# Building a minibinder along an exposed strand

How does a small protein hold on to a surface that mixes a β-strand, greasy side chains and charged loops? Backbone groups need hydrogen-bond partners, nonpolar groups favor burial, and charges must be compensated for any water they lose. That is the problem posed by our target, a sequence from a putative non-specific serine/threonine protein kinase of the Rosaceae, possibly a single domain.

Target sequence: MVYDHCIAHLSASLSPPLHFLDSITPNQTIKDGDVLVSSRKLFVLRFFSPGNSGKSYVGVWYNKVPERTSVWVANRDNHVNDSFGLLVIDADGGLVIYGKDRKLPLWSANVTLSSPKNSVAKLLDTGNFVLFENGRSLWEGFDYPSNTMLPLMKIGLNR

Starting binder, 65 residues: NKLKEDKEKLEKESEELQKDKSLSDKDILKGLKEFVKKNNLGVKSMYLIEDEEESEFLIIFHPSQ

Co-folded model of the target and the binder:
Amino acid sequence: MVYDHCIAHLSASLSPPLHFLDSITPNQTIKDGDVLVSSRKLFVLRFFSPGNSGKSYVGVWYNKVPERTSVWVANRDNHVNDSFGLLVIDADGGLVIYGKDRKLPLWSANVTLSSPKNSVAKLLDTGNFVLFENGRSLWEGFDYPSNTMLPLMKIGLNR
Amino acid sequence: NKLKEDKEKLEKESEELQKDKSLSDKDILKGLKEFVKKNNLGVKSMYLIEDEEESEFLIIFHPSQ
């Protein structure tokens, strides 16, 4: 069955945006091109490469606006030398960034998980990236500031 | 401190601008940006975010001196 062009066009115009995840579990990964989006879509977490450096980092950014100031950077002191980086939950490091070989951790949250199956790394609407285990915070990015989140304010429009 | 004062000034000015029902959300944004320049507030960026649930301004300030 072949759908009419008008039907396909109408469906695209009426479809809601794709659902974005705000978290990963141990069976999920973040690679170059993947993104986490906080629940209210205020922040994003992704790999990025400044300029033509060829150096790759995991960072948190403001969403929906052209603000170029990062909120937080995980591997500020130890970049990935290519675009094949991997961010995962790992029992021995909590949160770990691997390079292409997947063997040598380039960055680690340096926490050991006792119940890895019950862990989640979540990007909050505060811009904080937090590792939970059994519902308890084990590690959070804001305890290790590599960039300062700029002060912000929101003003609602009730018109 | 200056950050707290700037936030209070912006909140009050926004309330005043919103009373004028003839102004669009973009008109109010322009008015707030002009207010920031006139009063030398420590604002780095100001954006209008239109979401399906509600519209809002996002205001980002410079770091403290």

Nothing here has been assayed; every structure and every effect on binding is a model's prediction.

The binder's second strand pairs with the target from Pro151 to Leu157. Its helices lie against the same stretch, while its first strand faces the target loop from Lys64 to Glu67. Each mutant changes one binder residue in the running best, initially the starting design.

## The paired strand and the first helix

Q: Binder Ser55 pairs backbone to backbone with target Leu157 and rests against it. Is S55N harmful or helpful?

A: Very harmful, the prediction says. The model cannot place the mutant on the target with confidence. Asparagine is a poor strand former whose amide can compete for backbone hydrogen bonds, so it may unsettle this end of the pairing.

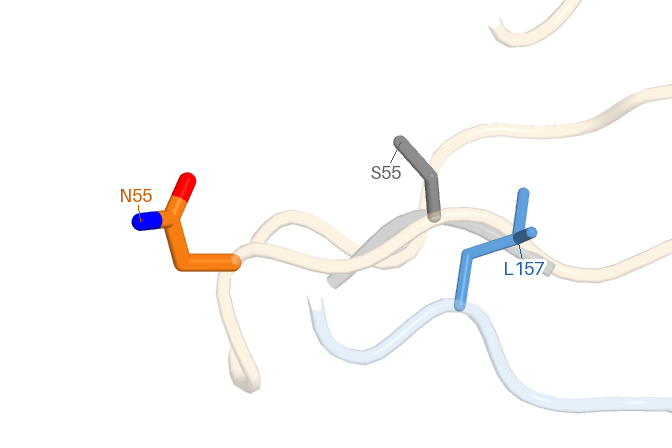
S55N laid onto the earlier design's pose near target Leu157, with the old side chain gray, the new one orange and target residues blue. Each close-up shows one of several predicted models, with close polar atoms joined by dashes; the description keeps to bonds found in a majority of the models.

Q: Ile60, on the same binder strand, contacts target Tyr62, Glu67 and Leu150. Is binding preserved in I60M?

A: Yes, predicted binding is essentially preserved. Methionine reaches the same partners, although binder Ile49 loses touch with target Val65. A flexible hydrophobic chain apparently serves as well as a branched one, but without a gain, the running best stays.

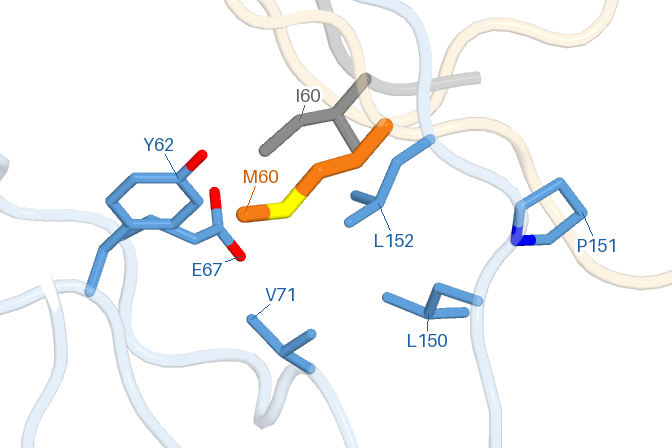
I60M among target Tyr62, Glu67, Leu150 and their neighbors.

Q: Binder Phe61 makes a backbone hydrogen bond to target Pro151 and lies against Pro151, Leu152 and Met153. Does F61M bind more tightly than the running best?

A: No, about as tightly in the model. Methionine keeps the hydrogen bond and the Pro151 contact but gives up the others, and binder Ile60 loses target Glu67. The aromatic ring seems dispensable when another sizable nonpolar group replaces it.

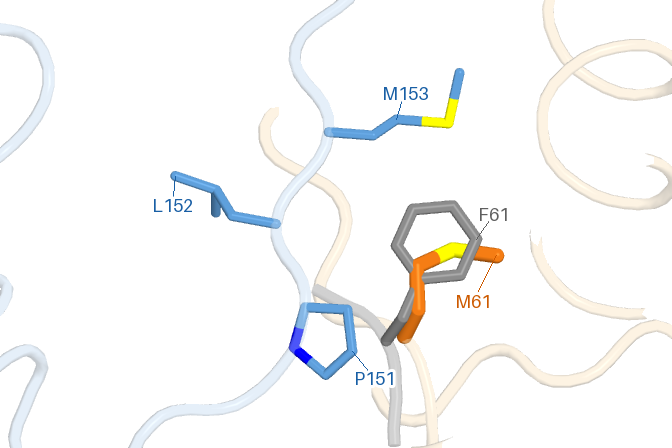
F61M beside target Pro151, Leu152 and Met153.

Q: Leu3, in the binder's first helix, leans on target Pro151. Imagine a version differing only by L3V. How would its affinity compare?

A: Predicted affinity is roughly unchanged. Valine still reaches Pro151, so a shorter hydrophobic group is probably enough at this edge.

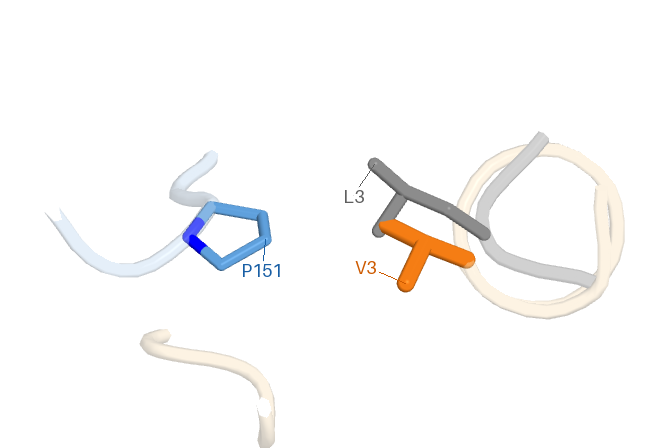
L3V next to target Pro151.

Q: Binder Ile59 pairs its backbone with target Met153, and its side chain meets Met153 and Ile155. Is I59E a gain-of-affinity mutation?

A: No, predicted affinity falls sharply, and no reliable bound arrangement emerges. The likely trouble is a carboxylate pushed among nonpolar side chains, where it would shed water without finding a countercharge.

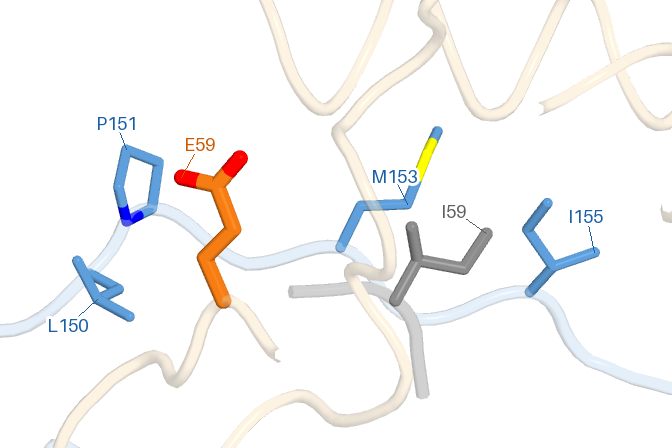
I59E laid onto the earlier design's pose, with target Leu150, Pro151, Met153 and Ile155.

## The charged rim and the strand's two faces

Q: Asp51, in the binder's first strand, forms a salt bridge with target Lys64. Would you call D51Y a stronger or weaker binder?

A: Neither; it is computed to be comparable. The bridge disappears, tyrosine grazes target Lys154, and binder Glu56 now rests against that lysine too. Exposed salt bridges often contribute little because water competes for both partners, which may explain the tolerance.

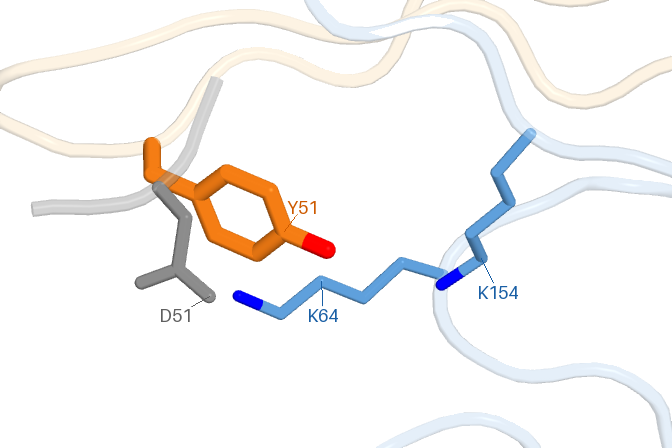
D51Y with target Lys64 and Lys154.

Q: Asp25, in the binder's second helix, sits against target Leu157. Is D25N harmful or helpful?

A: Helpful, by the model's account, and it becomes the running best. Asparagine keeps the Leu157 contact, while binder Ile49 gains target Leu42 and binder Glu54 gains target Arg40. A neutral amide is plausibly easier than a charge to hold beside leucine, though the distant contacts may also contribute.

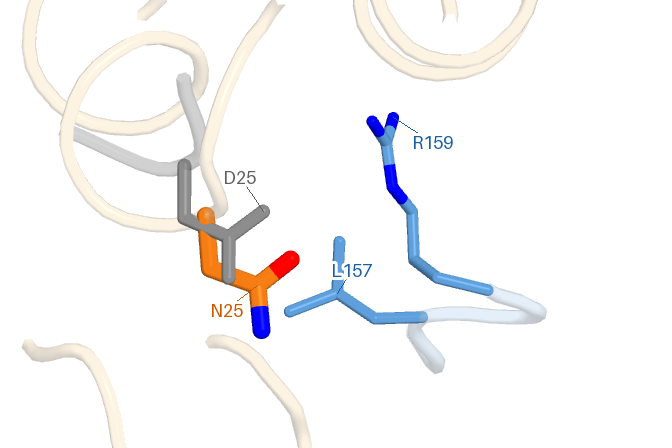
D25N near target Leu157 and Arg159.

Q: Return to binder Ile60, nestled against target Tyr62, Glu67 and Leu150. Is binding preserved in I60P?

A: No, predicted binding is greatly reduced, and the model finds no convincing complex. Methionine was tolerated here, so suspect the backbone. Proline lacks an amide hydrogen and restricts the chain's geometry, probably distorting the strand between residues that bond to the target.

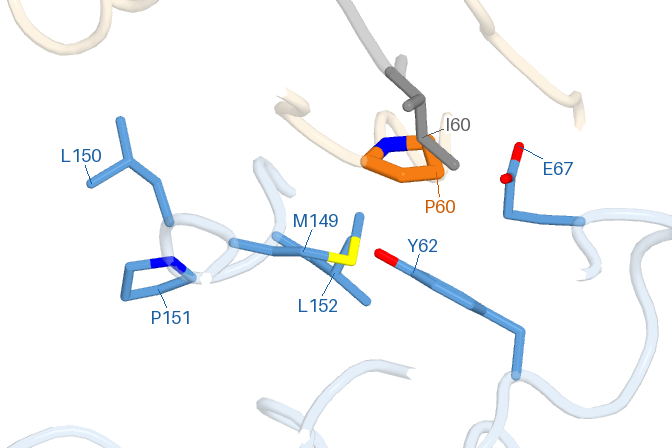
I60P with nearby target residues, including Tyr62, Glu67 and Leu150.

Q: Binder Phe57 pairs its backbone with target Ile155 and covers both Ile155 and Leu157. Does F57V bind more tightly than the running best?

A: No, less tightly, as modelled. Valine retains the backbone bond and the Leu157 contact, but no longer covers Ile155. Elsewhere, binder Glu56 gains a salt bridge to target Lys154, while contacts with target Arg40 and Leu42 are lost. Valine suits strands well, so its smaller size is the likelier fault.

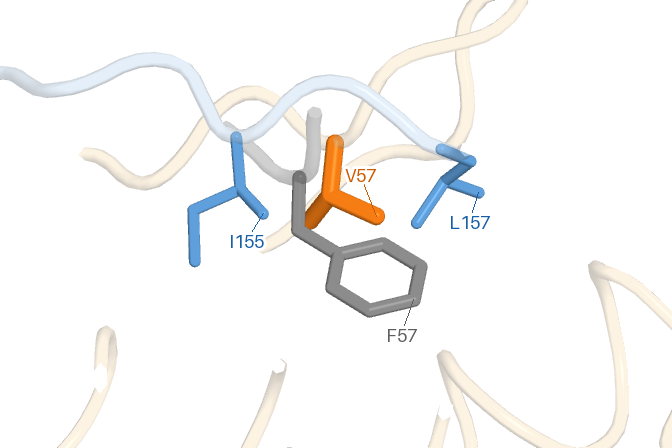
F57V beside target Ile155 and Leu157.

Q: His62, in the loop after the binder's second strand, just brushes target Pro151. Imagine changing only H62K. How would affinity compare?

A: Predicted affinity is higher, and this mutant, carrying D25N+H62K, becomes the running best. Lysine makes only glancing contact with target Leu150 and Pro151, which does not explain the gain.

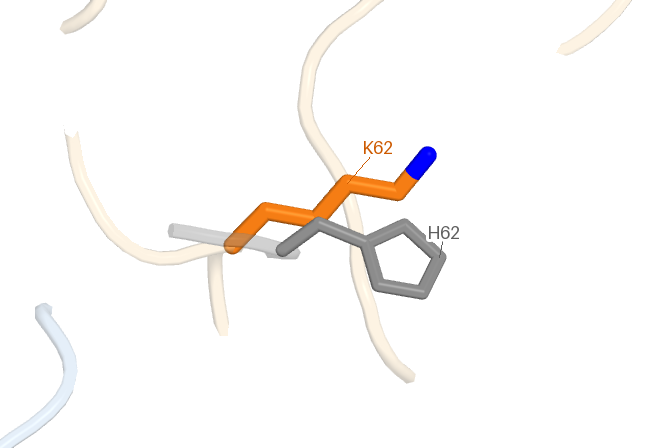
H62K, with no target residue close enough to be drawn.

## The loop contacts and the first helix

Q: Tyr47, in the binder's first strand, lies across target Val65, Pro66 and Glu67 and hydrogen-bonds to Glu67. Is Y47H a gain-of-affinity mutation?

A: No, it greatly reduces predicted affinity. Histidine still meets Val65 and Pro66 but loses Glu67. Binder Lys44 gains contact with that glutamate, yet binder Ser45 loses its hydrogen bond to it, and binder Leu58 parts from target Tyr62. Tyrosine probably succeeds by doing both jobs: its ring covers the loop while its hydroxyl reaches the carboxylate.

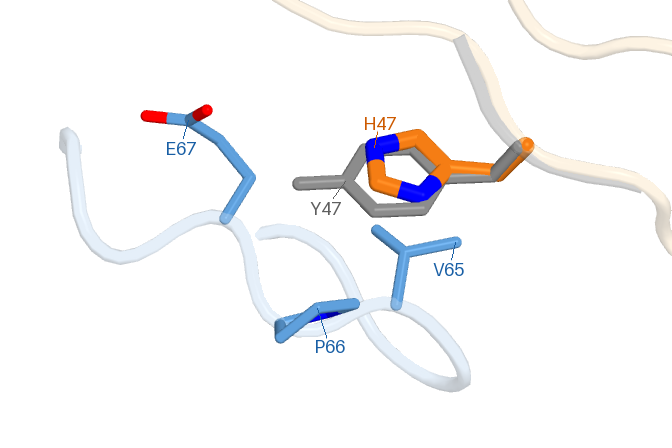
Y47H against target Val65, Pro66 and Glu67.

Q: Asp20, in the loop between the binder's helices, hydrogen-bonds through its backbone to target Arg159. Would D20P be a stronger or weaker binder?

A: Neither; the prediction is much as before. Proline loses the bond and only skims Arg159, suggesting that this peripheral link matters little.

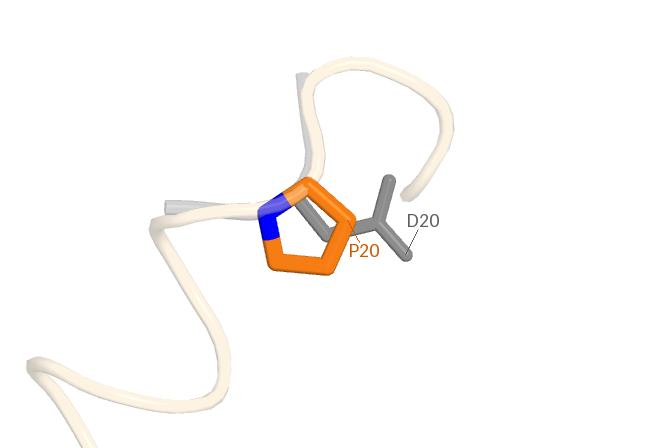
D20P, with no target residue near enough to appear.

Q: Take binder Asp20 again, with its backbone bond to target Arg159. Is D20L harmful or helpful?

A: Neither, apparently, in the model. Leucine preserves the bond. With aspartate, proline and leucine all comparable, the side chain here probably does little for the interface.

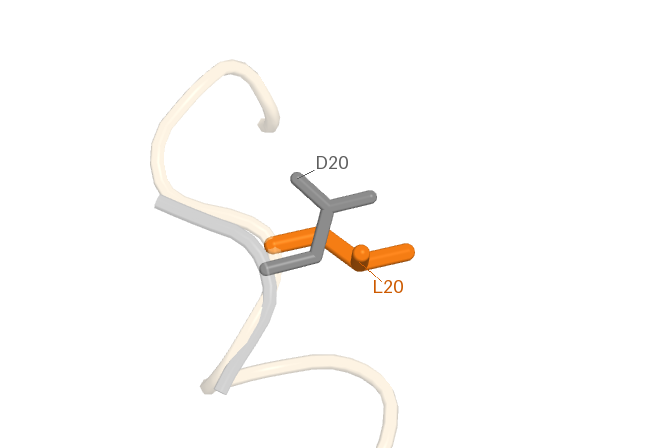
D20L, with no target residue within drawing range.

Q: Lys7, in the binder's first helix, rests on target Met153. Is binding preserved in K7M?

A: Yes, computed binding is essentially preserved, and so is the Met153 contact. Lysine's hydrocarbon stem presumably already supplies the nonpolar surface that methionine offers.

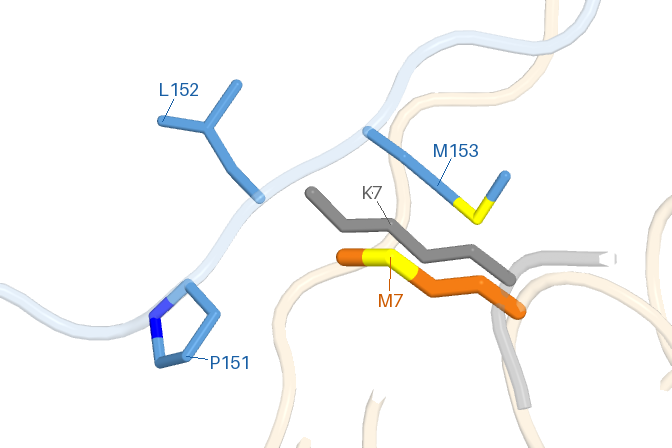
K7M near target Pro151, Leu152 and Met153.

Q: Gln18, further along that binder helix, hydrogen-bonds to the backbone of target Gly156 and Asn158 and touches Leu157. Does Q18V bind more tightly than the running best?

A: No, far less tightly, according to the model. Valine trades those interactions for a contact with target Arg159. Binder Ile49 also loses target Leu42, and binder Asp51 its salt bridge to target Arg40. A short nonpolar side chain cannot satisfy the target's backbone as an amide can, which is the likely cost.

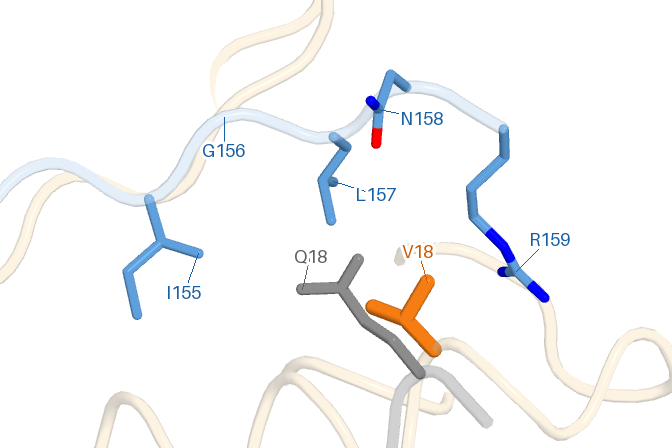
Q18V alongside the target stretch from Ile155 to Arg159.

## Along the paired strand and the helix beside it

Q: Binder Phe61 bonds to the backbone of target Pro151 and contacts Pro151, Leu152 and Met153. Imagine a version differing only by F61A. How would its affinity compare?

A: Predicted affinity is far lower, with no dependable placement on the target. Since methionine sufficed, the requirement seems to be nonpolar bulk. Alanine's methyl group may leave a gap at the interface or within the binder itself.

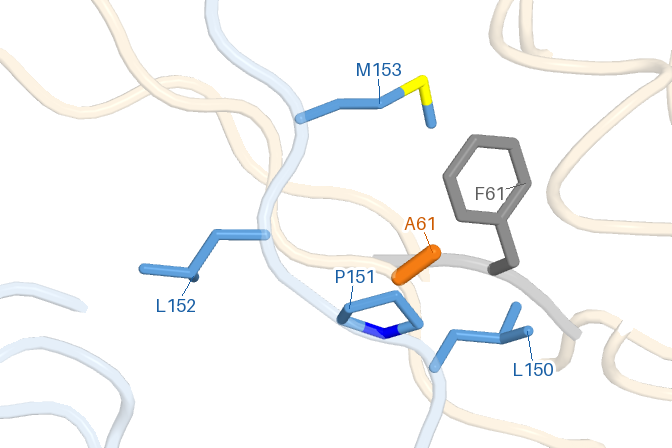
F61A beside target Leu150, Pro151, Leu152 and Met153.

Q: Glu56, in the binder's second strand, forms salt bridges with target Arg40 and Lys154 and lies against the lysine. Is E56L a gain-of-affinity mutation?

A: Yes, predicted affinity improves, and E56L joins the running best. Leucine gives up the bridges and only lightly touches the target from Lys154 to Leu157. Binder Asn25 gains a hydrogen bond to target Arg159, binder Glu53 gains a backbone bond to target Arg40, and binder Ile49 shifts from target Leu42 to Lys64. Binder Asp51 loses its bridge to Arg40. Leucine may steady the strand or cost less to dehydrate, but the contacts do not single out a cause.

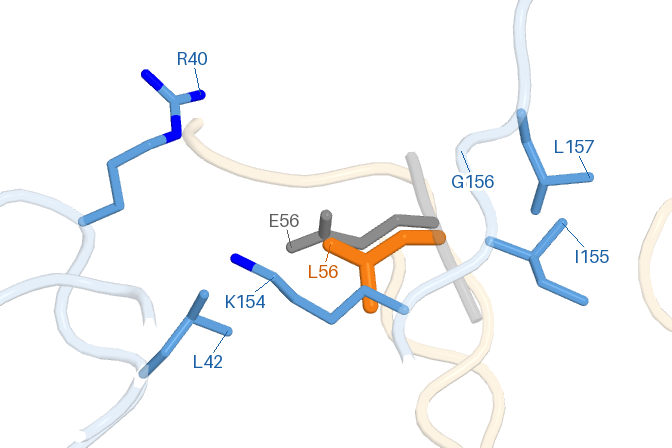
E56L with target Arg40, Leu42 and Lys154 through Leu157.

Q: Binder Phe57 still pairs with target Ile155 and covers Ile155 and Leu157. Would you call F57Y a stronger or weaker binder?

A: Much weaker, in the prediction. Tyrosine keeps those contacts, but binder Gln18 loses target Leu157, binder Asn25 loses its bond to target Arg159, and binder Leu58 leaves target Tyr62. The added hydroxyl may crowd its neighbors or lack a polar partner. Together with valine, this suggests a snug nonpolar space that phenylalanine fits.

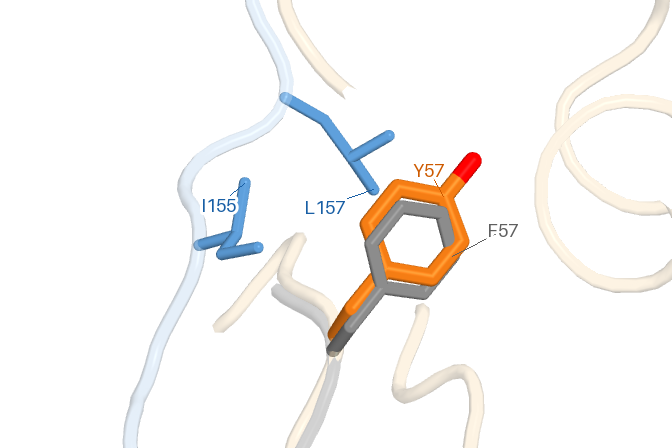
F57Y against target Ile155 and Leu157.

Q: Leu10, in the binder's first helix, now only grazes target Ile155. Is L10M harmful or helpful?

A: Harmful, the model indicates. Methionine brushes target Met153 and Ile155, while binder Glu11 loses target Met153 and binder Gln18 loses its bond to target Gly156. Leucine may help position the helix, so even a conservative swap could disturb contacts further along.

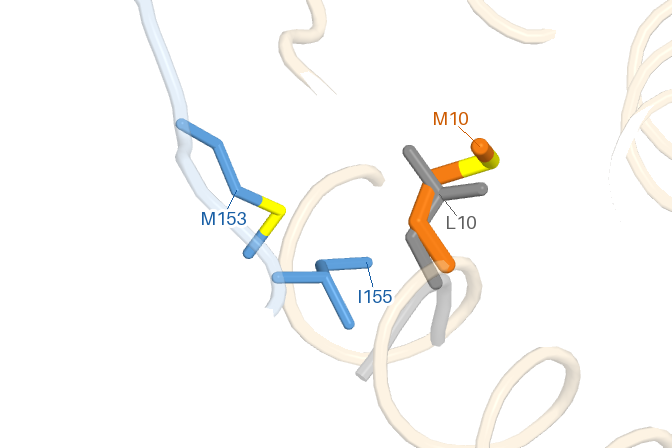
L10M near target Met153 and Ile155.

## The whole interface

The overall best design carries D25N+H62K+E56L. It is predicted to bind far better than the starting design, and its interface is modelled with confidence.

Final sequence: NKLKEDKEKLEKESEELQKDKSLSNKDILKGLKEFVKKNNLGVKSMYLIEDEEESLFLIIFKPSQ

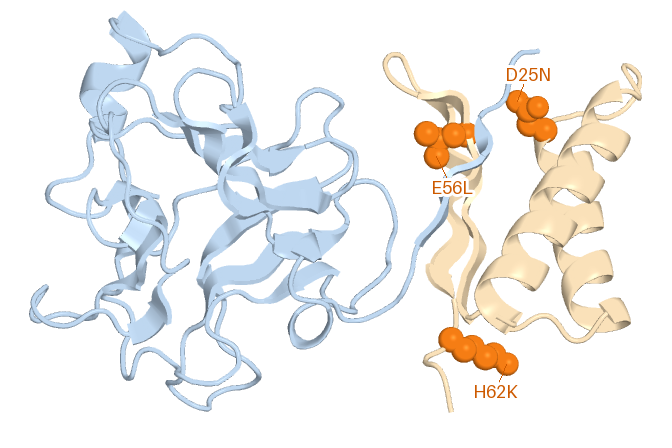
The final complex, with the target pale blue, the binder pale orange and the side chains that differ from the start as orange spheres.

So what does this target want? The predictions favor an unbroken strand in which binder positions 55, 57, 59 and 61 pair with target Leu157, Ile155, Met153 and Pro151. They favor serine at 55, phenylalanine at 57, nonpolar isoleucine at 59, isoleucine or methionine at 60, and phenylalanine or methionine at 61. On the flanks, they favor binder Tyr47 reaching target Glu67, binder Gln18 reaching the target backbone, and leucine at binder position 10.

Modelled gains come from a neutral amide at binder position 25, leucine at 56 and, for unclear reasons, lysine at 62. Positions 3, 7, 20 and 51 tolerate the replacements tried, and the salt bridges from 51 and 56 appear expendable. The predictions argue against asparagine at 55, a charge at 59, proline at 60, a tiny side chain at 61, shrinking or hydroxylating Phe57, and losing the long polar reach of Tyr47 or Gln18.